Target, the small subunit of 3-isopropylmalate dehydratase: MKIRGRALVYGDKIDTDVIIPAKYLVYTDPALLGQHAMEPLDPEFPKKAKGAVLVAGRAFGMGSSREQAALALKGAGVLAVVAESFARIFFRNAINVGLPVLQAPGIREKVKDGDEVELDVEGGIVRNITTGEVIVGKPLRGLPLEILKAGGLLNYLKNSR

Starting design, a 71-residue minibinder: MISMDKAVAILMFNFGPDEPLSEEKAELIKKKLRKAIKAHIKKYGVTYEQAVLDIVENYRKYPDEYLKELQ

In silico complex, binder last:
Amino acid sequence: MKIRGRALVYGDKIDTDVIIPAKYLVYTDPALLGQHAMEPLDPEFPKKAKGAVLVAGRAFGMGSSREQAALALKGAGVLAVVAESFARIFFRNAINVGLPVLQAPGIREKVKDGDEVELDVEGGIVRNITTGEVIVGKPLRGLPLEILKAGGLLNYLKNSR
Amino acid sequence: MISMDKAVAILMFNFGPDEPLSEEKAELIKKKLRKAIKAHIKKYGVTYEQAVLDIVENYRKYPDEYLKELQ
């Protein structure tokens, strides 16, 4: 599974209230959630997110266990999230809704906002196409990869292969 | 239709620790998960697929409360 897009780079400890503010949790439609993704940190995020790879620091998705955070990023058109590390529940919610996630220590130091990046999720590799640098992350394998390839847990459980 | 083993594997992904488990700890957790799946199906009359979805949804909303139900 290879994913290529323009990097939108953010910092450490971006919690679920930043990813999708609580006042928007009344929405169930990912497209509506996506219009407000990252709003407290970057009001322009929804205009930039389509086709982007979100790059973040440590503990991305910390805070409450709201699945709407992953849905909001997916609904905004984010292709994948690469972070130094993830909050456990956000990582699992992302896989379950079919949003690719890759843990890559060192990513914040090797990707600048606007760089073009390519992810090899199965290999755990991030290639900075703009600079030529390669960052080695944690490969996605086994059941989480199968769920992600199916487009999320619901699709995985409905599909017979 | 998924098997009980597949249902347990999905729940291990969602609830299991990030770190490697000893064979004994892994078997204990799997045993509890099999019990939880069987109890849920008996109570609500649903498939393995639906039981997995229901259990995952409960954990997301009530992580501490859900741990009590697994015991």
């Amino acid at each position: 599974m290879k994913i290529r897009g323009r990097a939108l780079v953010y910092g450490d400890k971006i919690d679920t209230d930043v990813i999708i503010p609580a006042k928007y949790l009344v929405y169930t439609d990912p497209a509506l959630l996506g219009q407000h993704a990252m709003e407290p940190l970057d009001p322009e995020f929804p205009k930039k997110a389509k086709g982007a790879v979100l790059v973040a620091g440590r503990a991305f998705g910390m805070g409450s266990s709201r699945e709407q955070a992953a849905l909001a990023l997916k609904g905004a058109g984010v292709l994948a999230v690469v972070a130094e590390s993830f909050a456990r529940i956000f990582f699992r919610n992302a896989i379950n809704v079919g949003l690719p996630v890759l843990q890559a220590p060192g990513i914040r130091e090797k990707v600048k906002d606007g760089d073009e990046v390519e992810l090899d999720v199965e290999g755990g590799i991030v290639r900075n196409i703009t600079t030529g640098e390669v960052i080695v992350g944690k490969p996605l394998r086994g059941l989480p990869l199968e769920i992600l390839k199916a487009g999320g847990l619901l699709n995985y459980l409905k599909n017979s292969r | 239709m998924i098997s009980m083993d597949k249902a347990v594997a999905i729940l291990m992904f969602n609830f299991g620790p990030d770190e490697p488990l000893s064979e004994e700890k892994a078997e204990l957790i799997k045993k509890k998960l099999r019990k939880a799946i069987k109890a849920h199906i008996k109570k609500y009359g649903v498939t393995y697929e639906q039981a997995v979805l229901d259990i995952v949804e409960n954990y997301r909303k009530y992580p501490d409360e859900y741990l009590k139900e697994l015991q």

The target's site is mostly helical. It combines a hydrophobic surface, including I95, L143, P144, I147, L153, Y156 and L157, with a polar region around S65, E67, R88, R92, N93 and N96. The binder meets it mainly through helix 1, the following loop and helix 3. All structures and binding outcomes here are computed, and none has been tested by experiment. Each variant is made from the incumbent, the best design so far, and compared with it.

## Variant 1: P17F

The P17F variant is predicted to perform on par with the incumbent. In the binder's loop, P17 only grazes the target's R92, and phenylalanine finds no lasting partner. The binder's N14 and D18 each lose a contact, apparently at little cost. The starting design stays.

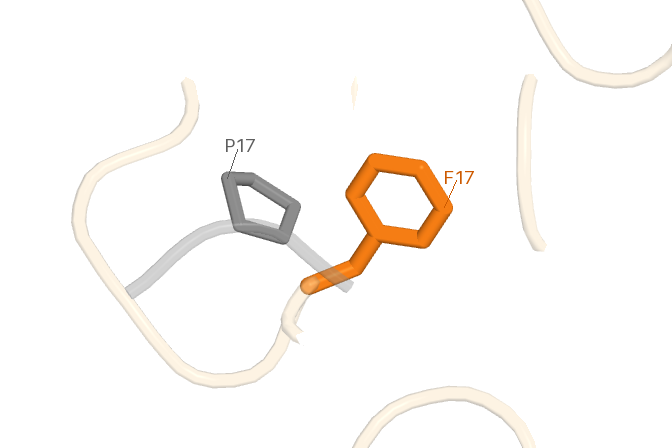
P17F with the old binder laid onto the new pose, the old side chain gray and the new one orange; target residues, blue in these close-ups, are too distant to appear. Only one of the repeated predictions is pictured each time, with dashes for its possible hydrogen bonds; the description keeps to bonds found in a majority of the models.

## Variant 2: F13E and R60Q

With F13E and R60Q, predicted affinity falls sharply, and the binder cannot be placed reliably. In helix 1, F13 had packed against the target's R92, I95, P144 and I147; in helix 3, R60 had formed a salt bridge with the target's E67. Glutamate suits a greasy surface poorly and glutamine lacks arginine's charge, so either edit could be responsible.

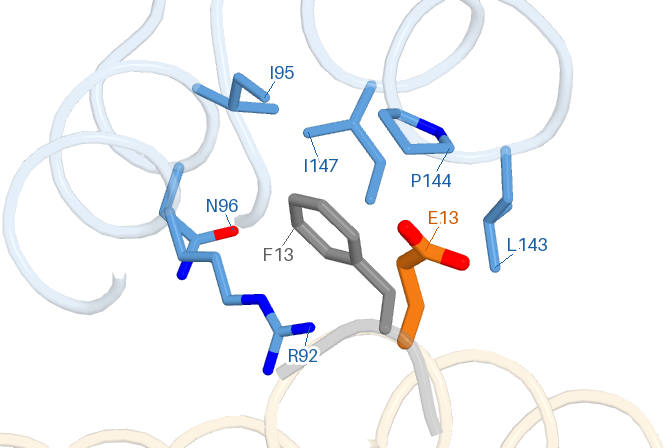
F13E with the target's R92, I95, N96, L143, P144 and I147.

## Variant 3: E57H

With E57H, the binder is expected to hold the target much more firmly. E57, in helix 3, had placed a negative charge near the target's E67. Histidine makes no stable contact, so the benefit probably comes from removing that repulsion. The binder's V52 now packs against the target's L157, and its K61 and P63 reach the target's S65. This variant becomes the incumbent.

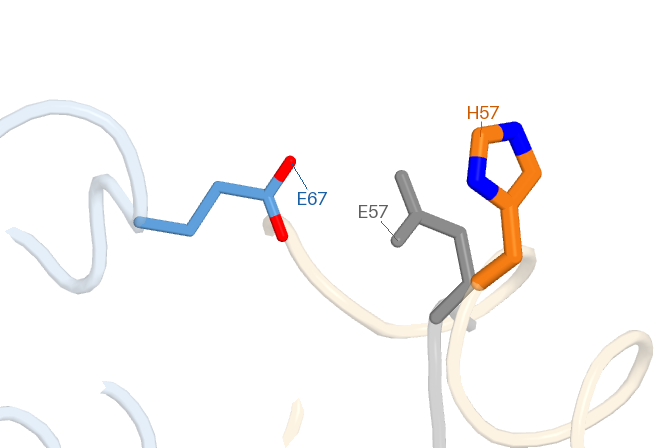
E57H with the target's E67.

## Variant 4: F15I and H57K

F15I with H57K weakens modelled binding. At binder position 15, in helix 1, either residue merely brushes the target's R92, and neither residue at 57 engages the target. Polar bonds form elsewhere, but helix 3 loses packing against the target's L153, L154 and L157, which may outweigh them. Neither edit is kept.

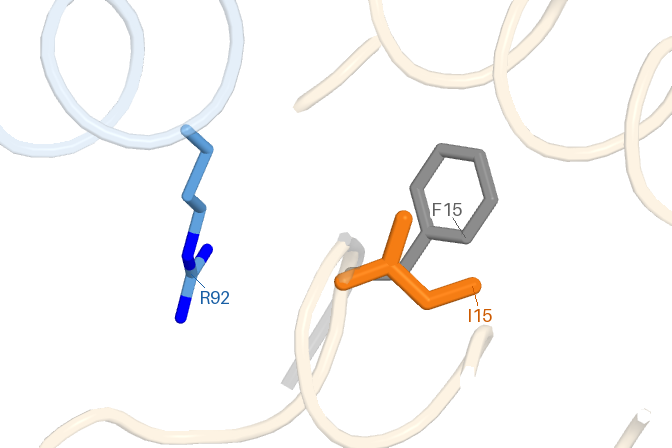
F15I with the target's R92.

## Variant 5: A36M and H57K

The form carrying A36M and H57K is predicted to perform worse than the incumbent. Neither position 36, in helix 2, nor position 57 holds a target contact before or after. The binder's V52 leaves the target's L157, and its D64 loses a salt bridge to the target's R88. Any effect seems indirect, and the pair is set aside.

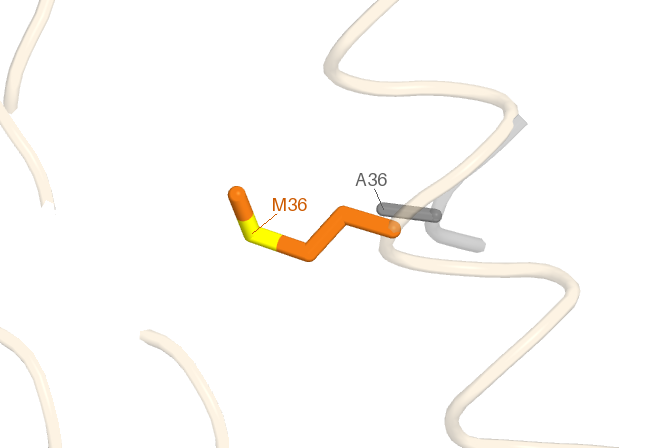
A36M, with no target residue near enough to draw.

## Variant 6: F15I and Y48R

The variant with F15I and Y48R also does worse in the prediction. Position 48, in helix 3, has no persistent target contact as tyrosine or arginine. The binder's K61 and P63 release the target's S65, and D64 loses its salt bridge, but the edited residues' own contacts do not explain why.

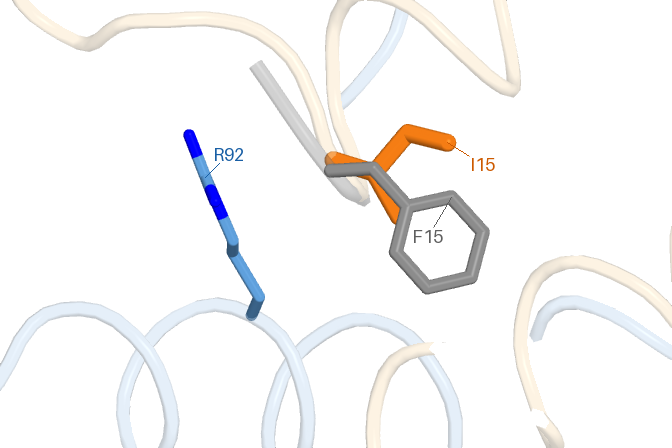
F15I with the target's R92.

## Variant 7: I10L and F15I

Computed affinity diminishes with I10L and F15I. In helix 1, I10 lies against the target's L143, L153 and Y156; leucine trades L153 for I147. The binder's K6 also loses a salt bridge to the target's E146. Branching may matter on this hydrophobic surface, but F15I prevents a verdict on leucine alone.

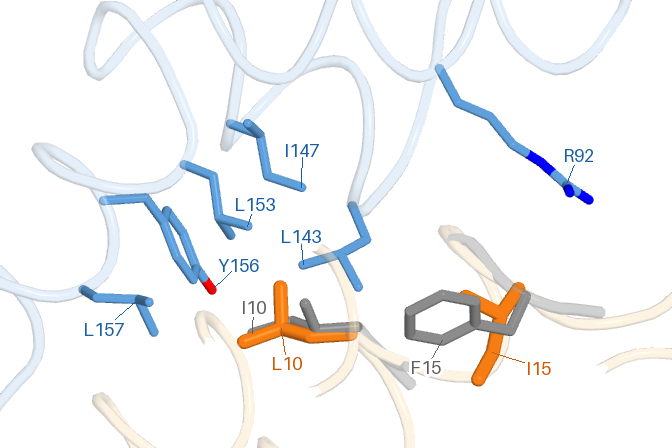
I10L and F15I with the target's R92, L143, I147, L153, Y156 and L157.

## Variant 8: F15I

With F15I alone, the binder is expected to hold the target less firmly. Isoleucine skims the target's R92 much as phenylalanine does, yet helix 3 loses the same packing as in variant 4. The smaller, β-branched residue may alter how the binder's helices sit together. F15I could therefore account for the setbacks in variants 4, 6 and 7, leaving its partners there unjudged.

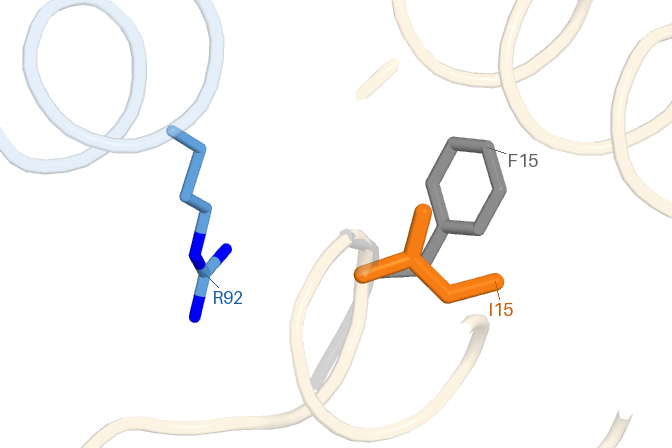
F15I with the target's R92.

## Variant 9: P63L

P63L makes modelled binding deteriorate steeply. P63, in helix 4, rests against the target's S65 and I89, whereas leucine engages neither. The binder's neighboring K61 and D64 lose their bonds to the target too. Proline's compact ring and restricted backbone probably hold this segment in position.

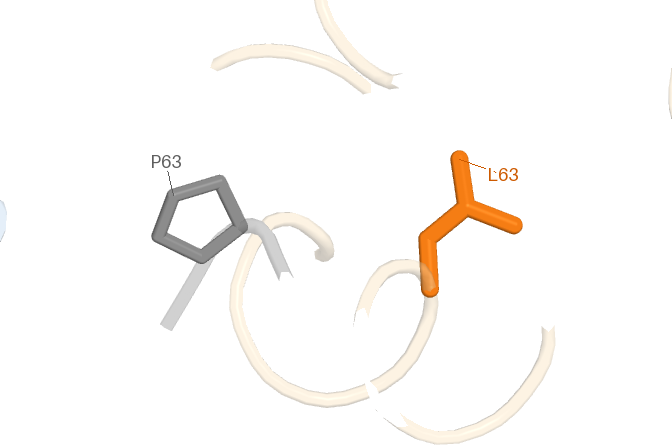
P63L with the old binder laid onto the new pose and no target residue within drawing range.

## Variant 10: K6L and P63K

The form with K6L and P63K is predicted to bind less well than the incumbent. In helix 1, leucine preserves K6's packing against the target's Y156, but cannot supply its hydrogen bond to that residue or its salt bridge to the target's E146. Lysine at 63 gives up proline's contacts, and the binder's R60 parts from the target's E67. Both edits plausibly contribute.

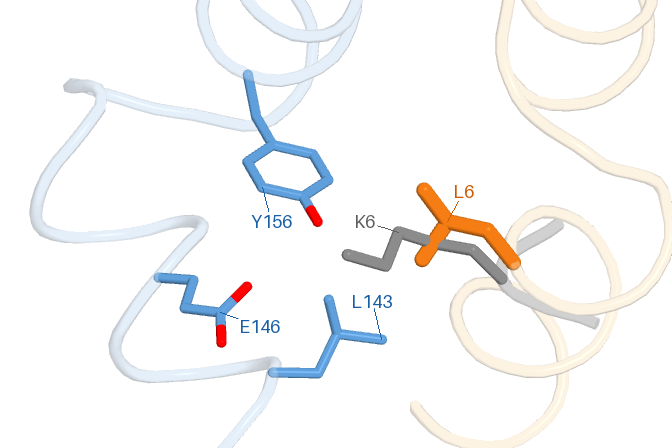
K6L with the target's L143, E146 and Y156.

## Variant 11: K6E and R60N

The variant with K6E and R60N performs far worse in the prediction. Glutamate loses K6's contacts and puts a negative charge where the target's E146 had a positive partner. The binder's N60 hydrogen-bonds to the target's S65, E67 and N93, but cannot form a salt bridge. Lost charge complementarity at either position could explain the drop.

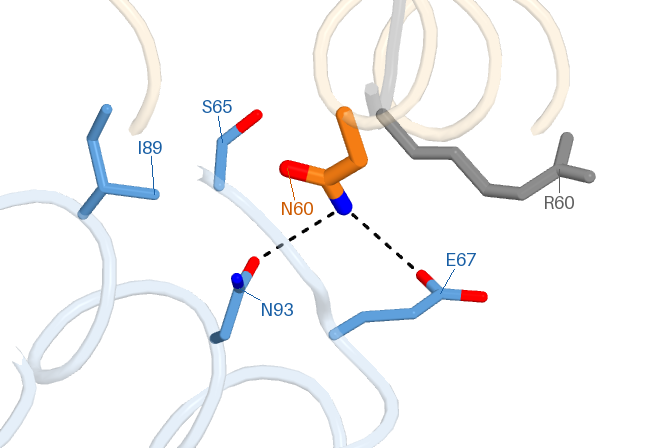
R60N with the target's S65, E67, I89 and N93.

## Variant 12: F13Y and L53Y

Predicted affinity drops heavily with F13Y and L53Y. The binder's Y13 keeps contact with the target's R92 and P144, but loses packing on I95 and the backbone hydrogen bond to R92. In helix 3, Y53 meets the target's L154 and L157 as leucine did. The contacts suggest an unwelcome hydroxyl at 13, although extra bulk at 53 may also matter.

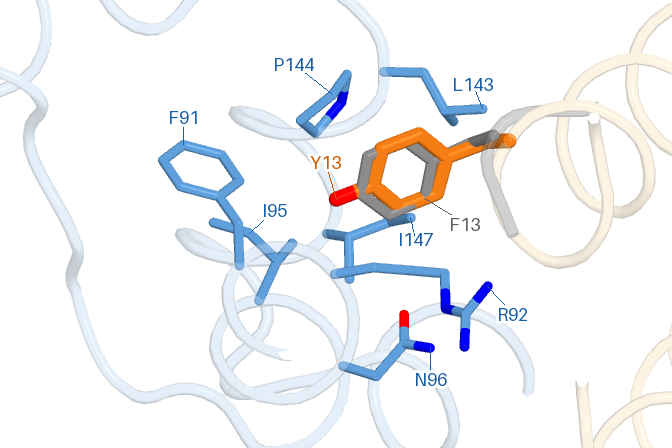
F13Y with the target's F91, R92, I95, N96, L143, P144 and I147.

## Variant 13: E49D and R60F

With E49D and R60F, the binder is expected to hold the target far less firmly. Shortening E49, in helix 3, nearly removes its packing against the target's L157. The binder's F60 lies against the target's N93 but abandons the salt bridge to E67. Lost reach and lost charge are both plausible causes, and the incumbent still carries only E57H.

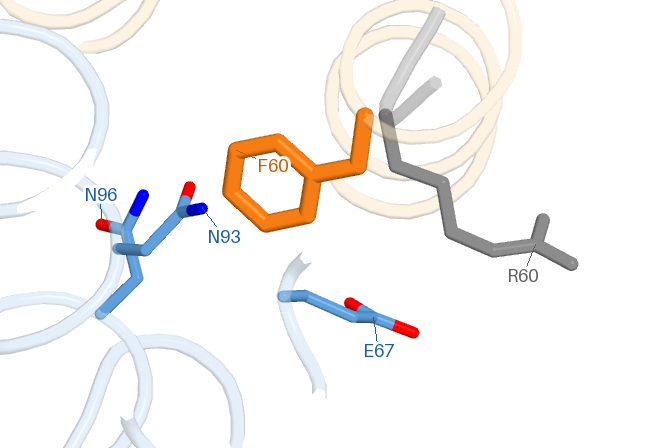
R60F with the target's E67, N93 and N96.

## Variant 14: F15I and Y59H

Together, F15I and Y59H improve modelled binding. In helix 3, Y59 had no settled contact, while histidine lightly touches the target's I89. The binder's H57 now hydrogen-bonds to the target's E67, and its R60 packs against I89, though some contacts elsewhere disappear. Since F15I alone was unfavorable, Y59H makes the difference in this background, perhaps by letting helix 3 settle differently. Both edits enter the incumbent.

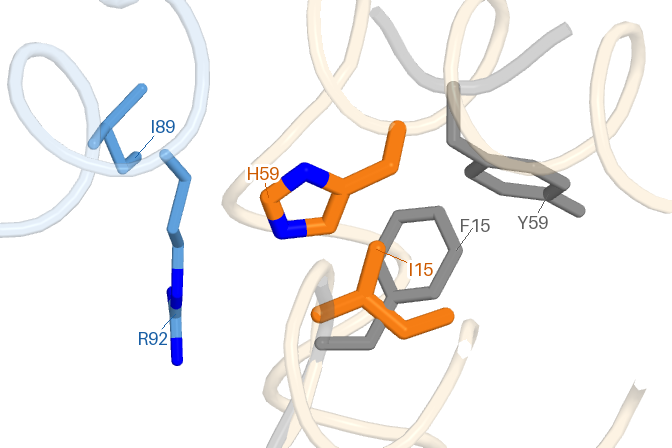
F15I and Y59H with the target's I89 and R92.

## Variant 15: A36M and H57K

The form carrying A36M and H57K is now predicted to outperform the incumbent. M36 makes no lasting target contact, and K57 gives up histidine's hydrogen bond to the target's E67. However, the binder's F13 gains packing against the target's F91, and its N14 regains a backbone hydrogen bond to R92. This pair fared worse in variant 5, so its value appears to depend on I15, H59 or both. Both edits are carried forward, with neither credited alone.

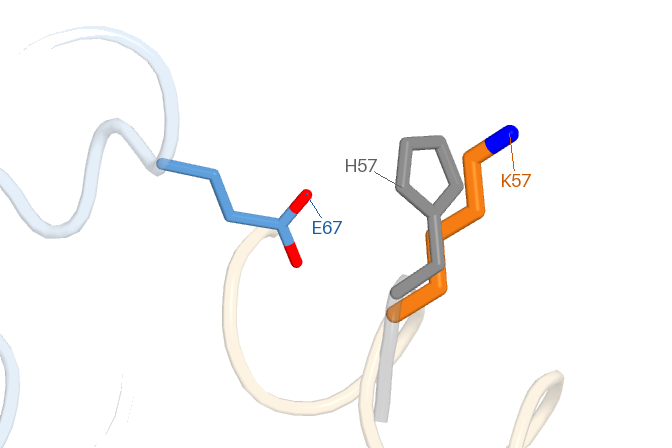
H57K with the target's E67.

## Variant 16: I15S and E19K

The variant with I15S and E19K is predicted to bind far worse. Serine still grazes the target's R92, while lysine loses the loop's faint contact with the target's R88. The binder's D18 switches its salt bridge from R88 to R92, and helix 1 loses packing against the target's L153 and Y156. Serine may support the fold poorly, or lysine may be repelled by the target's arginines.

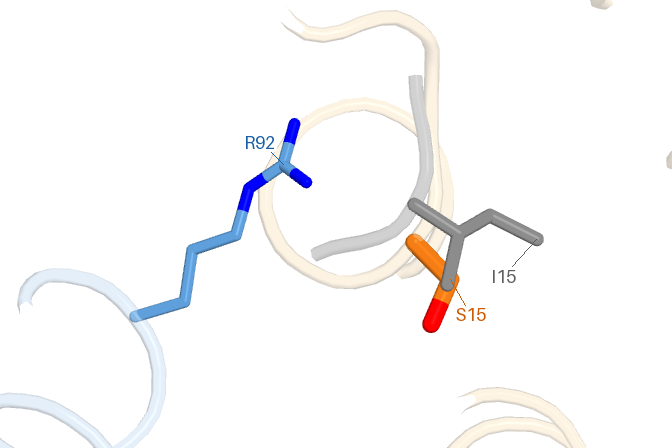
I15S with the target's R92.

## Variant 17: R60Y

Computed affinity falls greatly with R60Y. In the incumbent, R60 packs against the target's S65, E67 and I89 and hydrogen-bonds to N93, despite the like charge of R92 nearby. Tyrosine keeps the backbone bond to the target's S65 and hydrogen-bonds to N96, but leaves E67. This single edit suggests that a rigid, neutral ring cannot replace arginine's flexible, charged reach.

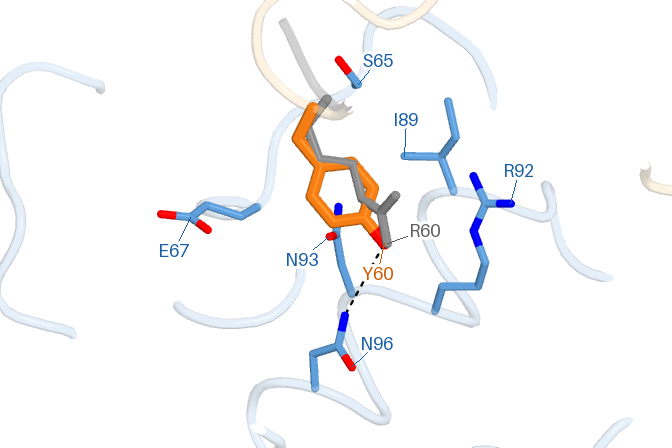
R60Y with the target's S65, E67, I89, R92, N93 and N96.

## Variant 18: I2A and R60N

With I2A and R60N, the binder is expected to hold the target much less firmly. Near the binder's N-terminus, alanine loses I2's packing against the target's L157. N60 retains only the backbone bond to the target's S65, and the binder's F13 slips off the target's F91. Both shorter side chains shed contacts, so their shares cannot be separated.

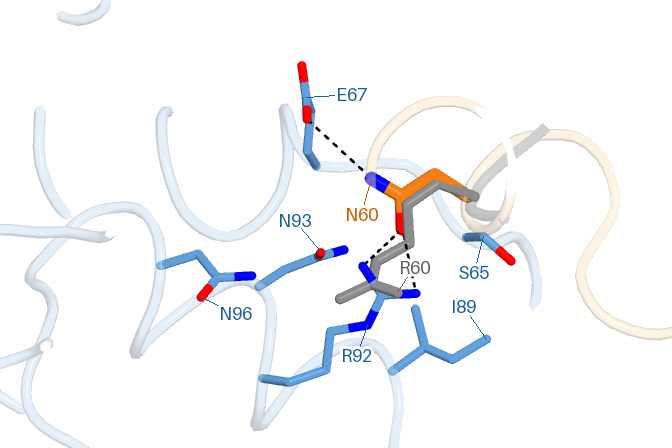
R60N with the target's S65, E67, I89, R92, N93 and N96.

## What the target wants

The best design is variant 15, which differs from the start by F15I, A36M, E57K and Y59H. It has a confidently modelled interface and is predicted to bind far better than the starting design.

Final sequence: MISMDKAVAILMFNIGPDEPLSEEKAELIKKKLRKMIKAHIKKYGVTYEQAVLDIVKNHRKYPDEYLKELQ

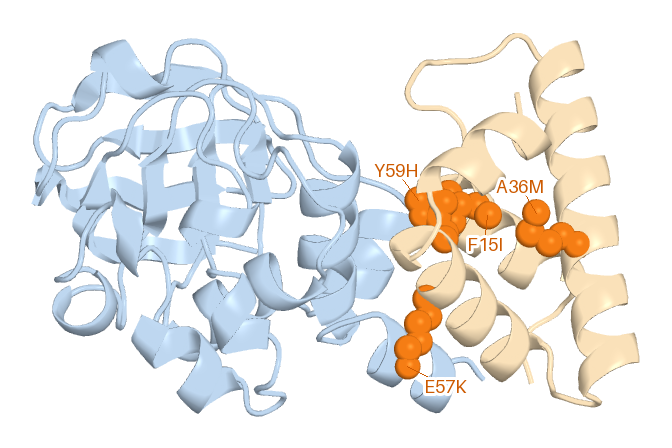
The final complex, with the target pale blue, the binder pale orange and side chains that differ from the start as orange spheres.

The predictions favor nonpolar side chains on the target's hydrophobic surface. The binder's F13 covers the target's F91, R92, I95 and P144, and its I10 covers L143, L153 and Y156. The binder's I2, L53 and the stem of E49 gather around the target's L157, while K6 offers both packing and a hydrogen bond to the target's Y156. Edits at these positions were tested only in pairs, so these preferences are tentative.

In the polar region, the predictions favor arginine at binder position 60 and proline at 63, where single substitutions were very costly. The binder's N14 bonds to the target's R92 and N96, and its acidic D18 pairs with the target's R88. Position 57 appears to need freedom from negative charge more than a direct contact. The small ring of H59 sits against the target's I89, and I15, M36 and K57 are supported only in combination with it.

The computed results argue against acids near the target's E67 or E146, polar groups at binder position 13, and shortened side chains facing the target's L157. They also caution against judging an edit outside the background in which it was tested.